The target is the phage repressor protein from Enterobacteriaceae, and the binder is a 94-residue minibinder.

Target sequence: MKKKPLTEEQLLDAQRLKAIYDRKKKELGLSQEVLADRLGISQSAVAQIFAGKNALNLKRAVEFAEVLDVKVEEFSSTLADEARQLTKSNVTYAGAYQPGRRYPVLSSVQAGAWCEP

Starting binder sequence: SIKAKIEALEFPSDDTQKLLETIRAFLRALKAAYEKYPYLAPTVLSIKFDVRDVYYDVKAVSDDPPDDPYVQNYVNDQVRELNELKREILAALN

Folding the sequences together gives this model.
Amino acid sequence: MKKKPLTEEQLLDAQRLKAIYDRKKKELGLSQEVLADRLGISQSAVAQIFAGKNALNLKRAVEFAEVLDVKVEEFSSTLADEARQLTKSNVTYAGAYQPGRRYPVLSSVQAGAWCEP
Amino acid sequence: SIKAKIEALEFPSDDTQKLLETIRAFLRALKAAYEKYPYLAPTVLSIKFDVRDVYYDVKAVSDDPPDDPYVQNYVNDQVRELNELKREILAALN
Repeated sequence: MKKKPLTEEQLLDAQRLKAIYDRKKKELGLSQEVLADRLGISQSAVAQIFAGKNALNLKRAVEFAEVLDVKVEEFSSTLADEARQLTKSNVTYAGAYQPGRRYPVLSSVQAGAWCEP
Repeated sequence: SIKAKIEALEFPSDDTQKLLETIRAFLRALKAAYEKYPYLAPTVLSIKFDVRDVYYDVKAVSDDPPDDPYVQNYVNDQVRELNELKREILAALN
């Protein structure tokens, strides 16, 4: 089930998504930990998606796009086409988000903030 | 000194287990800088979160030896980022 090799297109989607995150993280005040919190998954799971170890599905793609303030087509034409089809069927993927924590502030302490891996 | 410890860090691209250990050493040095220079806290924390991001990026590919040029390029990109972060903290400590 898990550990299927990703297709070349899925690997390219992951590469583009990582590049977007790297480019925008400072302007958006993000870290992978904050991004993971907003997605409801672990930082390790975010890193596995970026590395192309886990396939990016449409639900995750829409959530990543929303947090990063981009459109799905900026990293995946295939998933963007799928999302457009679902928009016409009254699916909430395009507008869905999970409420998340605000950006970390220096006075806030997250559990494990200085925890060494 | 903290600056000297950071200057001495060398991030190998051909041994991801050693790379993970070296990143952990970098994180420990950043913690020491945060504690010793509280006026640098915003800068040190920003760098710390970026270094922690790289730690998990490397960990995601560390379990299997890279046979795929993509994976080695991915590790090489992480090492490049670590060297940039190293330069950034050293500048802040001047």

Every structure and binding effect described here is computed, and only experiments could confirm any of it.

## Round 1: A60L

The short version for A60L: likely much worse binding. A60 sits on the binder's helix 3, where its small methyl group rests against the target's A47 and Q48. The model finds no reliable placement for the variant, so L60 has no contacts to describe. Leucine is much bulkier, and there may be no room for it in this close helix packing. The starting design stays the current lead.

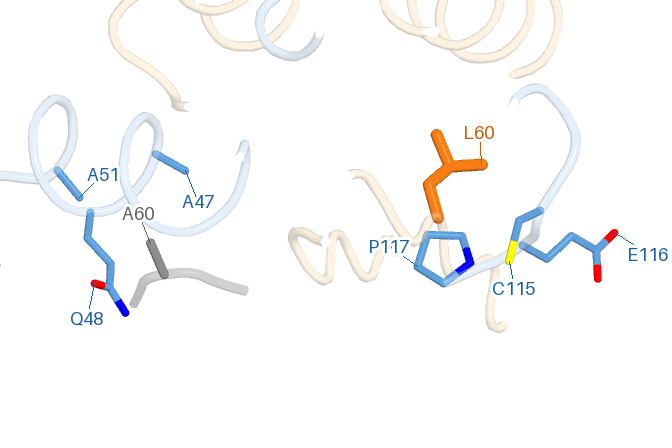
Close-up of A60L laid onto the earlier design's pose, with the old side chain gray, the new one orange and target residues A47, Q48, A51, C115, E116 and P117 blue. Each close-up shows one of several predicted models, with close polar atoms joined by dashes; the text follows the consensus of the predictions, so the two can differ.

## Round 2: L30I + D53E + A60K

Following L30I + D53E + A60K, this binder is predicted to bind the target far less tightly. In the current lead, L30 on helix 2 covers the target's W114. D53 on helix 3 hydrogen-bonds to Y21 and to the backbone of Q32, and A60 lies against A47 and Q48. None of these contacts can be traced reliably in the variant. A60K puts a long, charged chain where a methyl group fits, which may hurt, but the three edits can't be separated. The lead is unchanged.

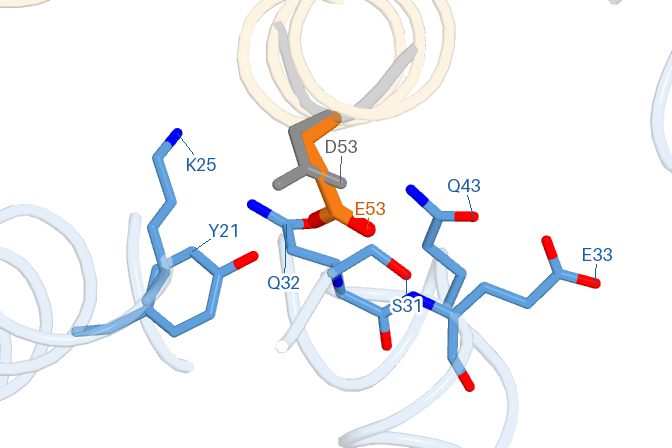
Close-up of D53E laid onto the earlier design's pose, with target residues Y21, K25, S31, Q32, E33 and Q43.

## Round 3: D57N

Predicted binding verdict, D57N in the binder: much worsened. D57, on helix 3, forms a salt bridge with the target's K18 and a hydrogen bond to Q32. Asparagine is nearly the same size but neutral, so it can't keep the salt bridge. That may contribute to the drop, though with no dependable pose for N57 the size of the loss isn't fully explained. D57 stays in the lead.

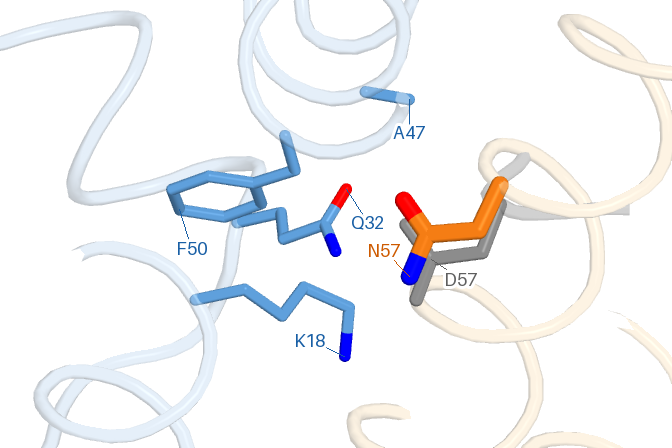
Close-up of D57N laid onto the earlier design's pose, with target residues K18, Q32, A47 and F50.

## Round 4: D57H

D57H is predicted to weaken binding severely. The same K18 salt bridge and Q32 hydrogen bond are at stake. Histidine brings a larger ring and no negative charge, so it probably suits a site beside a lysine poorly. The model settles on no trustworthy arrangement for it, and the lead keeps D57.

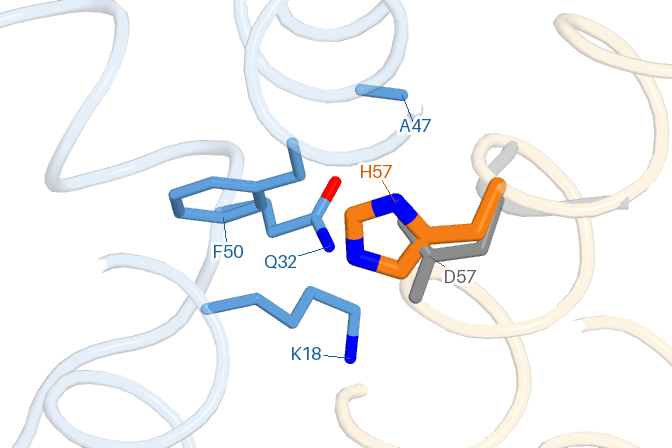
Close-up of D57H laid onto the earlier design's pose, with target residues K18, Q32, A47 and F50.

## Round 5: L45V + D57S + Y74I

Logged L45V + D57S + Y74I. Predicted affinity for the target: much worsened. L45 on helix 3 packs against the target's L106 and W114, D57 pairs with K18 and Q32, and Y74 on helix 4 lies over K18, F50 and A51. All three replacements are smaller, so lost contact area is a plausible cause, but no single edit can be blamed and the new contacts can't be read. The lead stands.

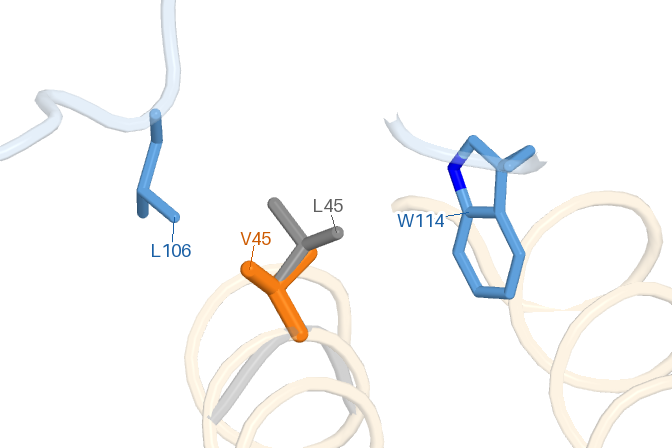
Close-up of L45V laid onto the earlier design's pose, with target residues L106 and W114.

## Round 6: R24K + K48R + Y74H

The short version for R24K + K48R + Y74H: likely much worse binding. On helix 2, R24 hydrogen-bonds to the backbone of the target's P117. K48 on helix 3 does the same to the backbone of A113 while packing on W114, and Y74 covers K18, F50 and A51. Two of the edits keep a positive charge, so charge alone seems unlikely to explain the result. Without a confident pose, the cause stays open, and the lead is unchanged.

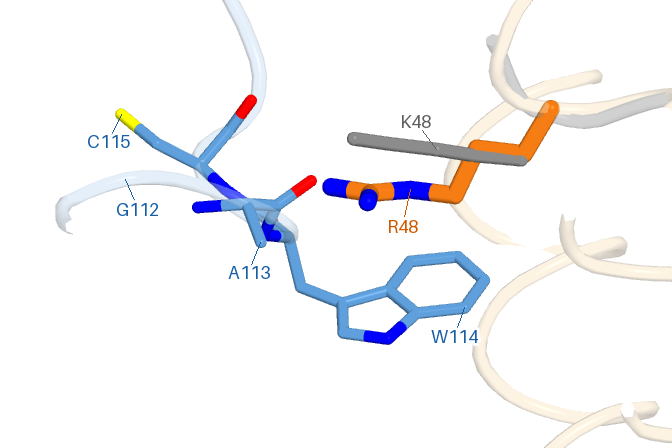
Close-up of K48R laid onto the earlier design's pose, with target residues G112, A113, W114 and C115.

## Round 7: D50Y + R52H + Q78W

Following D50Y + R52H + Q78W, this binder is predicted to bind the target about as tightly as the current lead. D50 on helix 3 gives up its salt bridges with K25 and K26. Y50 instead packs on both lysines and S31 and hydrogen-bonds to the backbone of the target's L30. R52 trades its salt bridge with E33 for packing on P117 as H52, while position 78 on helix 4 makes only slight contact with K18 either way. Elsewhere, the binder's K48 picks up E33, but R24 loses its hydrogen bond to P117. Gains and losses appear to offset, and these edits aren't carried forward.

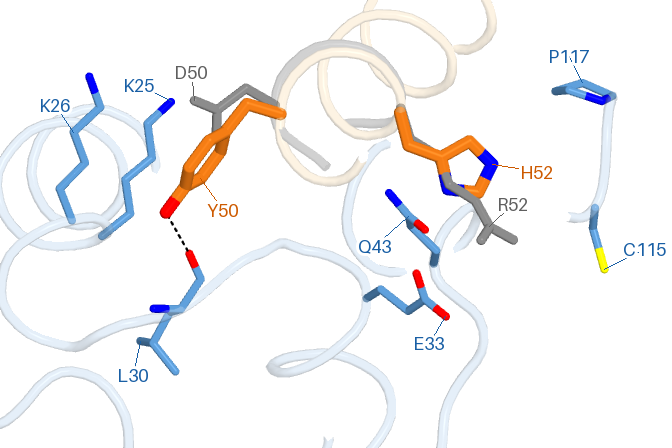
Close-up of D50Y and R52H, with target residues K25, K26, L30, E33, Q43, C115 and P117.

## Round 8: L27R + D50A + E88K

Predicted binding verdict, L27R + D50A + E88K in the binder: much worsened. L27 on helix 2 packs against the target's P117, D50 holds K25 and K26 through salt bridges, and E88 on helix 4 has no steady contact. L27R swaps a greasy side chain for a charged one, and D50A removes the charge facing two lysines. Either could hurt, but the round doesn't separate them and the new pose is unreliable. The lead stays put.

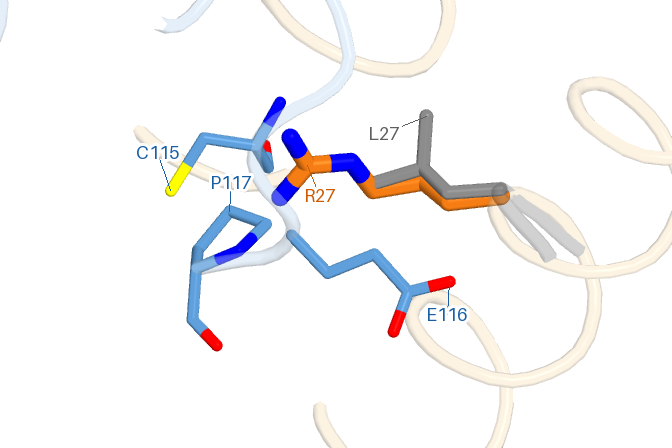
Close-up of L27R laid onto the earlier design's pose, with target residues C115, E116 and P117.

## Round 9: R24N + K31E + A41I

R24N + K31E + A41I is predicted to have about no effect on binding. N24 loses the hydrogen bond to the backbone of P117, and E31, also on helix 2, no longer packs on W114. Position 41 on helix 3 has no steady contact before or after. The binder's L27, Y34 and L45 lose packing too, while D53 gains packing on Y21 and the backbone of S46 hydrogen-bonds to K26. So many lost contacts with so little predicted cost isn't explained by the contacts alone. The lead remains as it was.

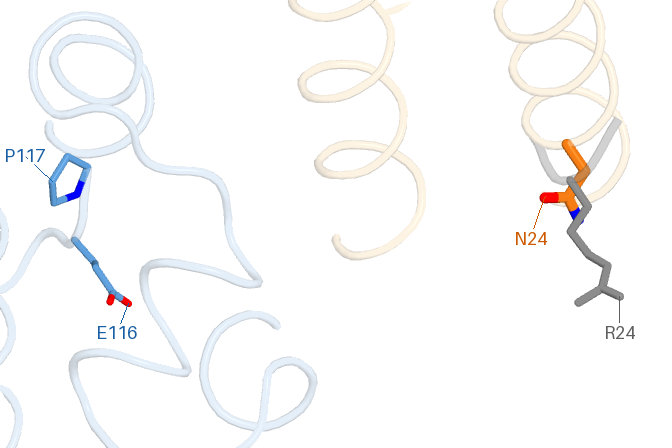
Close-up of R24N, with target residues E116 and P117.

## Round 10: R28H + A60Q + Y74V

Logged R28H + A60Q + Y74V. Predicted affinity for the target: much worsened. H28 on helix 2 keeps only a faint touch on E116, where R28 packed. Q60 still lies on A47 and Q48 and adds A51. V74 loses all steady contact with K18, F50 and A51, and the binder's Y70 loses Q15. The small valine probably can't span the surface that tyrosine covers, though the edits came together. The lead is kept.

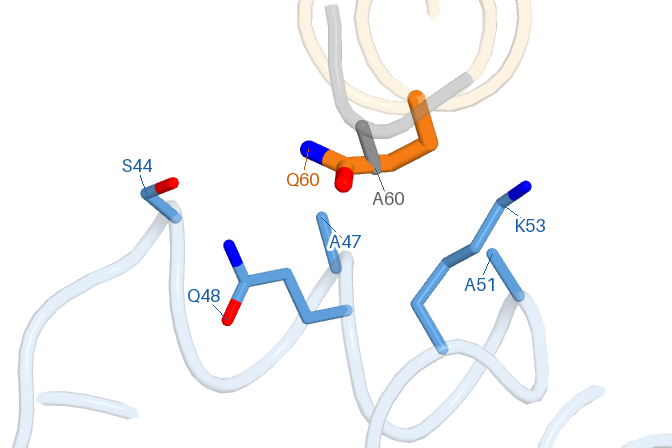
Close-up of A60Q, with target residues S44, A47, Q48, A51 and K53.

## Round 11: Y56K + D57Q + V61K

The short version for Y56K + D57Q + V61K: likely much worse binding. All three sit on helix 3. Y56 packs on the target's Q43, S44 and P117, D57 pairs with K18 and Q32, and V61 rests on K53. The edits add two positive charges and remove a negative one close to target lysines, so repulsion is a reasonable suspect. No edit is isolated and no firm pose emerges, so the lead holds.

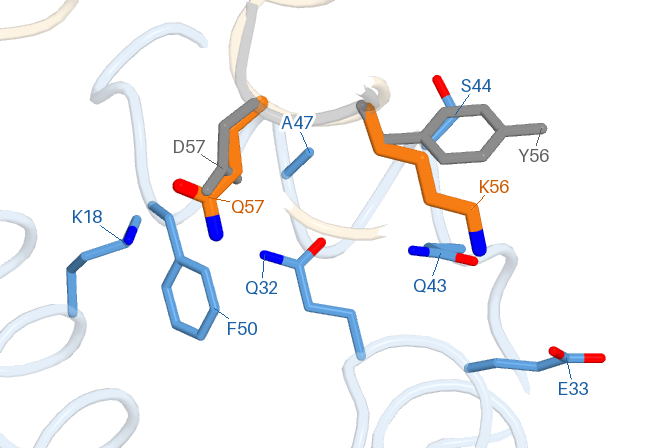
Close-up of D57Q and Y56K laid onto the earlier design's pose, with target residues K18, Q32, E33, Q43, S44, A47 and F50.

## Round 12: D57E

Following D57E, this binder is predicted to bind the target far less tightly. Glutamate keeps the negative charge that D57 offers K18, but its side chain is longer. Charge alone therefore doesn't seem to be enough here, and the extra length may not fit. E57's own contacts can't be read with confidence. D57 stays.

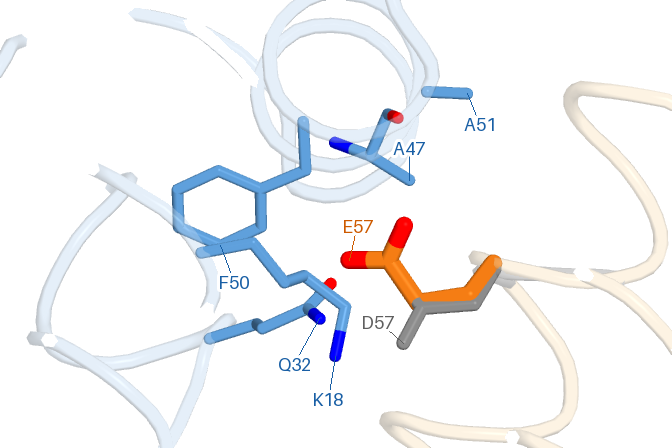
Close-up of D57E laid onto the earlier design's pose, with target residues K18, Q32, A47, F50 and A51.

## Round 13: R28Q + L30N + P42I

Predicted binding verdict, R28Q + L30N + P42I in the binder: much worsened. R28 packs on the target's E116, L30 covers W114, and P42 at helix 3 only grazes L106. L30N puts a polar group against a large aromatic ring, a likely weak point, but the edits are tested together and give no dependable pose. The lead is unchanged.

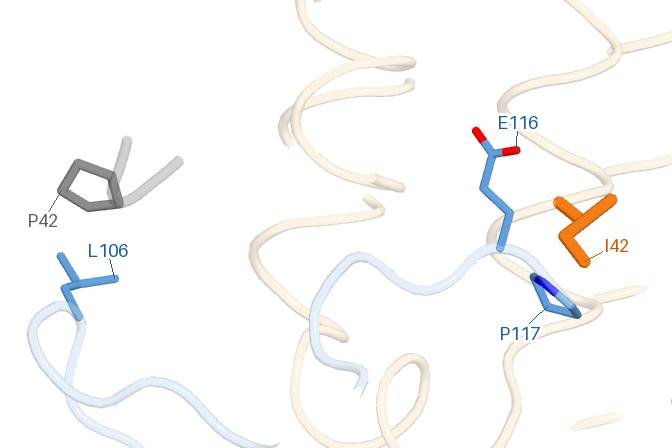
Close-up of P42I laid onto the earlier design's pose, with target residues L106, E116 and P117.

## Round 14: R52N

R52N is predicted to improve binding. On helix 3, R52 forms a salt bridge with the target's E33. The shorter, neutral N52 gives that up and hydrogen-bonds to Q43 instead. A polar amide suits glutamine well, which may help, though one hydrogen bond for one salt bridge doesn't clearly account for the gain. R52N is carried forward into the new current lead.

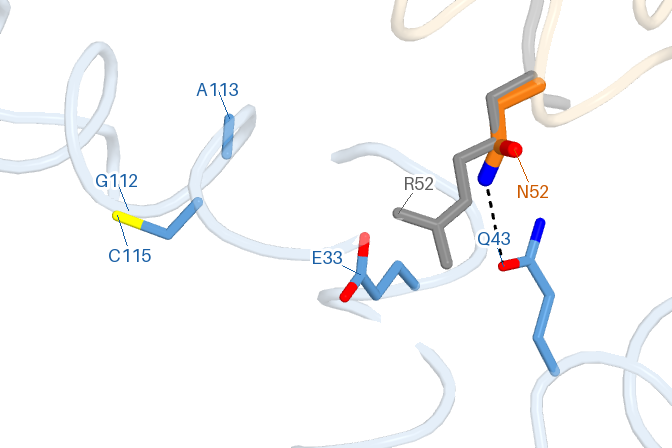
Close-up of R52N, with target residues E33, Q43, G112, A113 and C115.

## Round 15: Y74F

Logged Y74F. Predicted affinity for the target: much worsened. In the current lead, Y74 packs on K18 and A51. Phenylalanine keeps the ring and drops only the hydroxyl, so that group seems to matter. Yet Y74 shows no hydrogen bond to the target, and F74 has no reliable pose, so the contacts don't say why. Y74 stays.

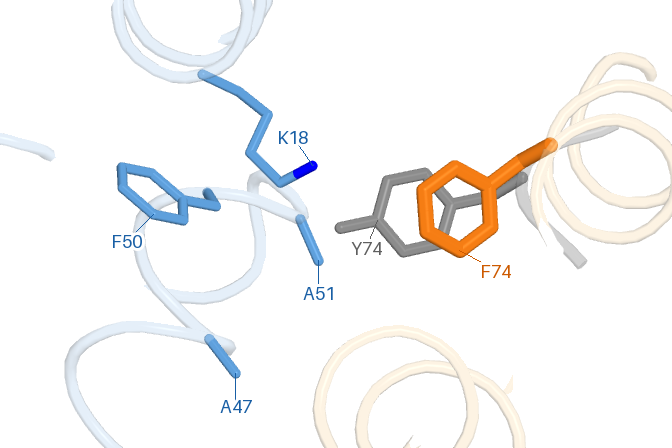
Close-up of Y74F, with target residues K18, A47, F50 and A51.

## Round 16: D57N + Q78L + E81Q

The short version for D57N + Q78L + E81Q: likely better binding. N57 loses the salt bridge with K18 but keeps the hydrogen bond to Q32. On helix 4, L78 now grazes K18, and Q81 grazes K18 and D22, while the binder's Y56 loses S44. E81Q removes a negative charge near D22, which may ease repulsion. D57N alone fared badly in the earlier background, so its effect seems to depend on its surroundings, and the gain can't be assigned to one edit. All three join R52N in the current lead.

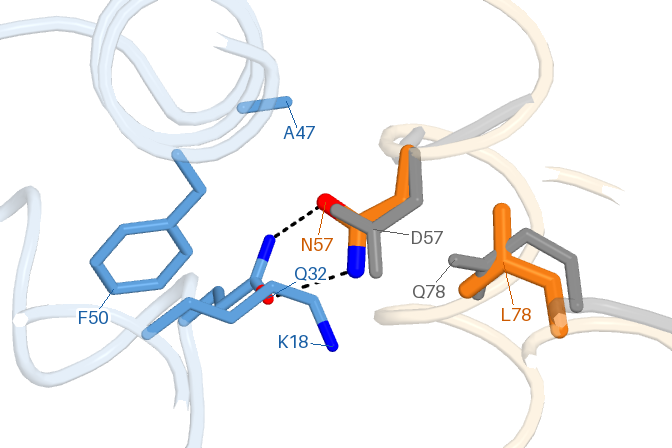
Close-up of D57N and Q78L, with target residues K18, Q32, A47 and F50.

## Round 17: K31L + F49M + A60V

Following K31L + F49M + A60V, this binder is predicted to bind the target less tightly. L31 still packs on W114, and V60 still sits on A47 and Q48. M49 on helix 3 keeps S31 but loses V109, which F49 also covered. That lost packing may contribute, but the edits are not separated. The lead stays as it was.

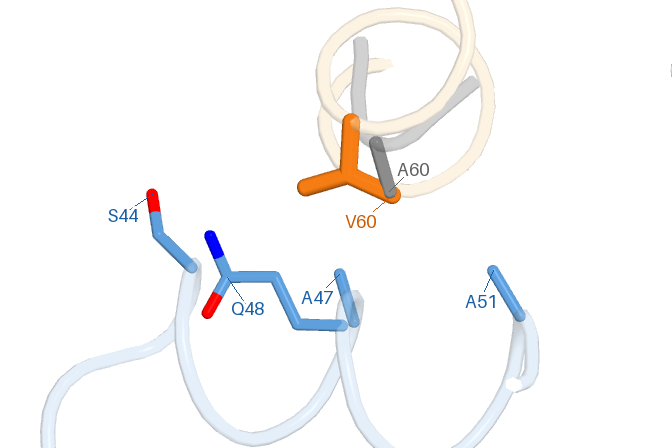
Close-up of A60V, with target residues S44, A47, Q48 and A51.

## Round 18: Y55D

Predicted binding verdict, Y55D in the binder: much worsened. Y55 on helix 3 packs on the target's P117. Aspartate is small and charged, so it probably can't replace an aromatic ring against proline, though D55 has no dependable pose. The lead keeps Y55.

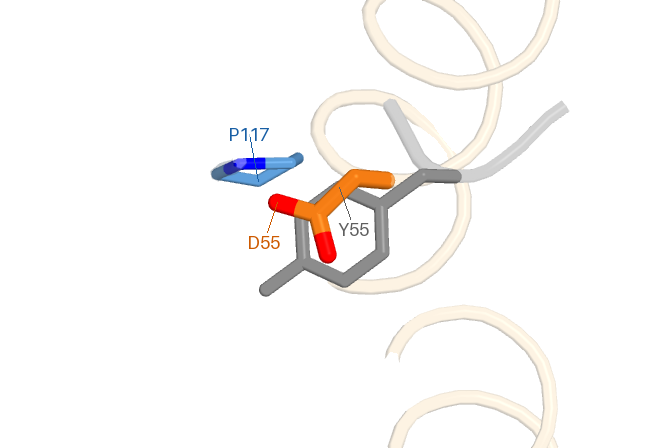
Close-up of Y55D laid onto the earlier design's pose, with target residue P117.

## Where the design ends up

The overall best is the round 16 design, which carries R52N + D57N + Q78L + E81Q and is predicted to bind far better than the start.

Final binder sequence: SIKAKIEALEFPSDDTQKLLETIRAFLRALKAAYEKYPYLAPTVLSIKFDVNDVYYNVKAVSDDPPDDPYVQNYVNDLVRQLNELKREILAALN

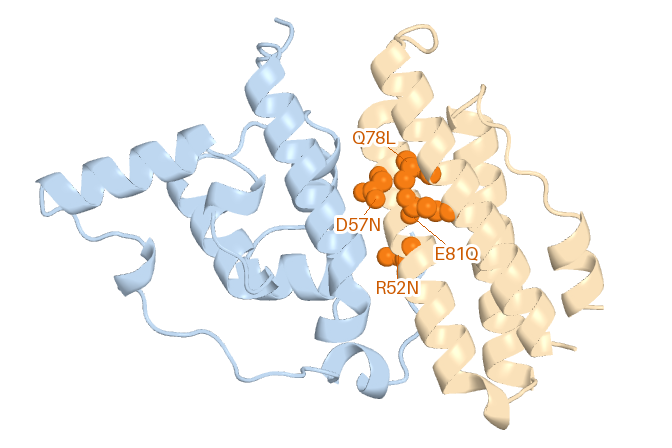
The whole final complex, with the target pale blue, the binder pale orange and the side chains that differ from the start as orange spheres.

## What this target wants from a binder

The predictions favor a greasy and aromatic patch facing the target's W114 and P117, built from the binder's L27, L30, Y34, L45 and Y55. Y55D is the clearest warning there; polar or charged swaps at L27 and L30 also came with large losses, but only in mixed rounds. Position 60 favors a small residue: leucine alone fails, and every other replacement sat in a losing combination.

Y74 is best left as tyrosine, since even phenylalanine is predicted to cost a lot. Near K18 and Q32, position 57 wants a short side chain that can hydrogen-bond to Q32. Aspartate works in the starting background and asparagine in the final one, while histidine and glutamate fail alone. Position 52 favors asparagine, which reaches Q43.

D50 and D53 suit the lysines and polar groups around them, although tyrosine at 50 was tolerated in company. The main things to avoid are bulk at 60, extra length at 57 and charge against P117.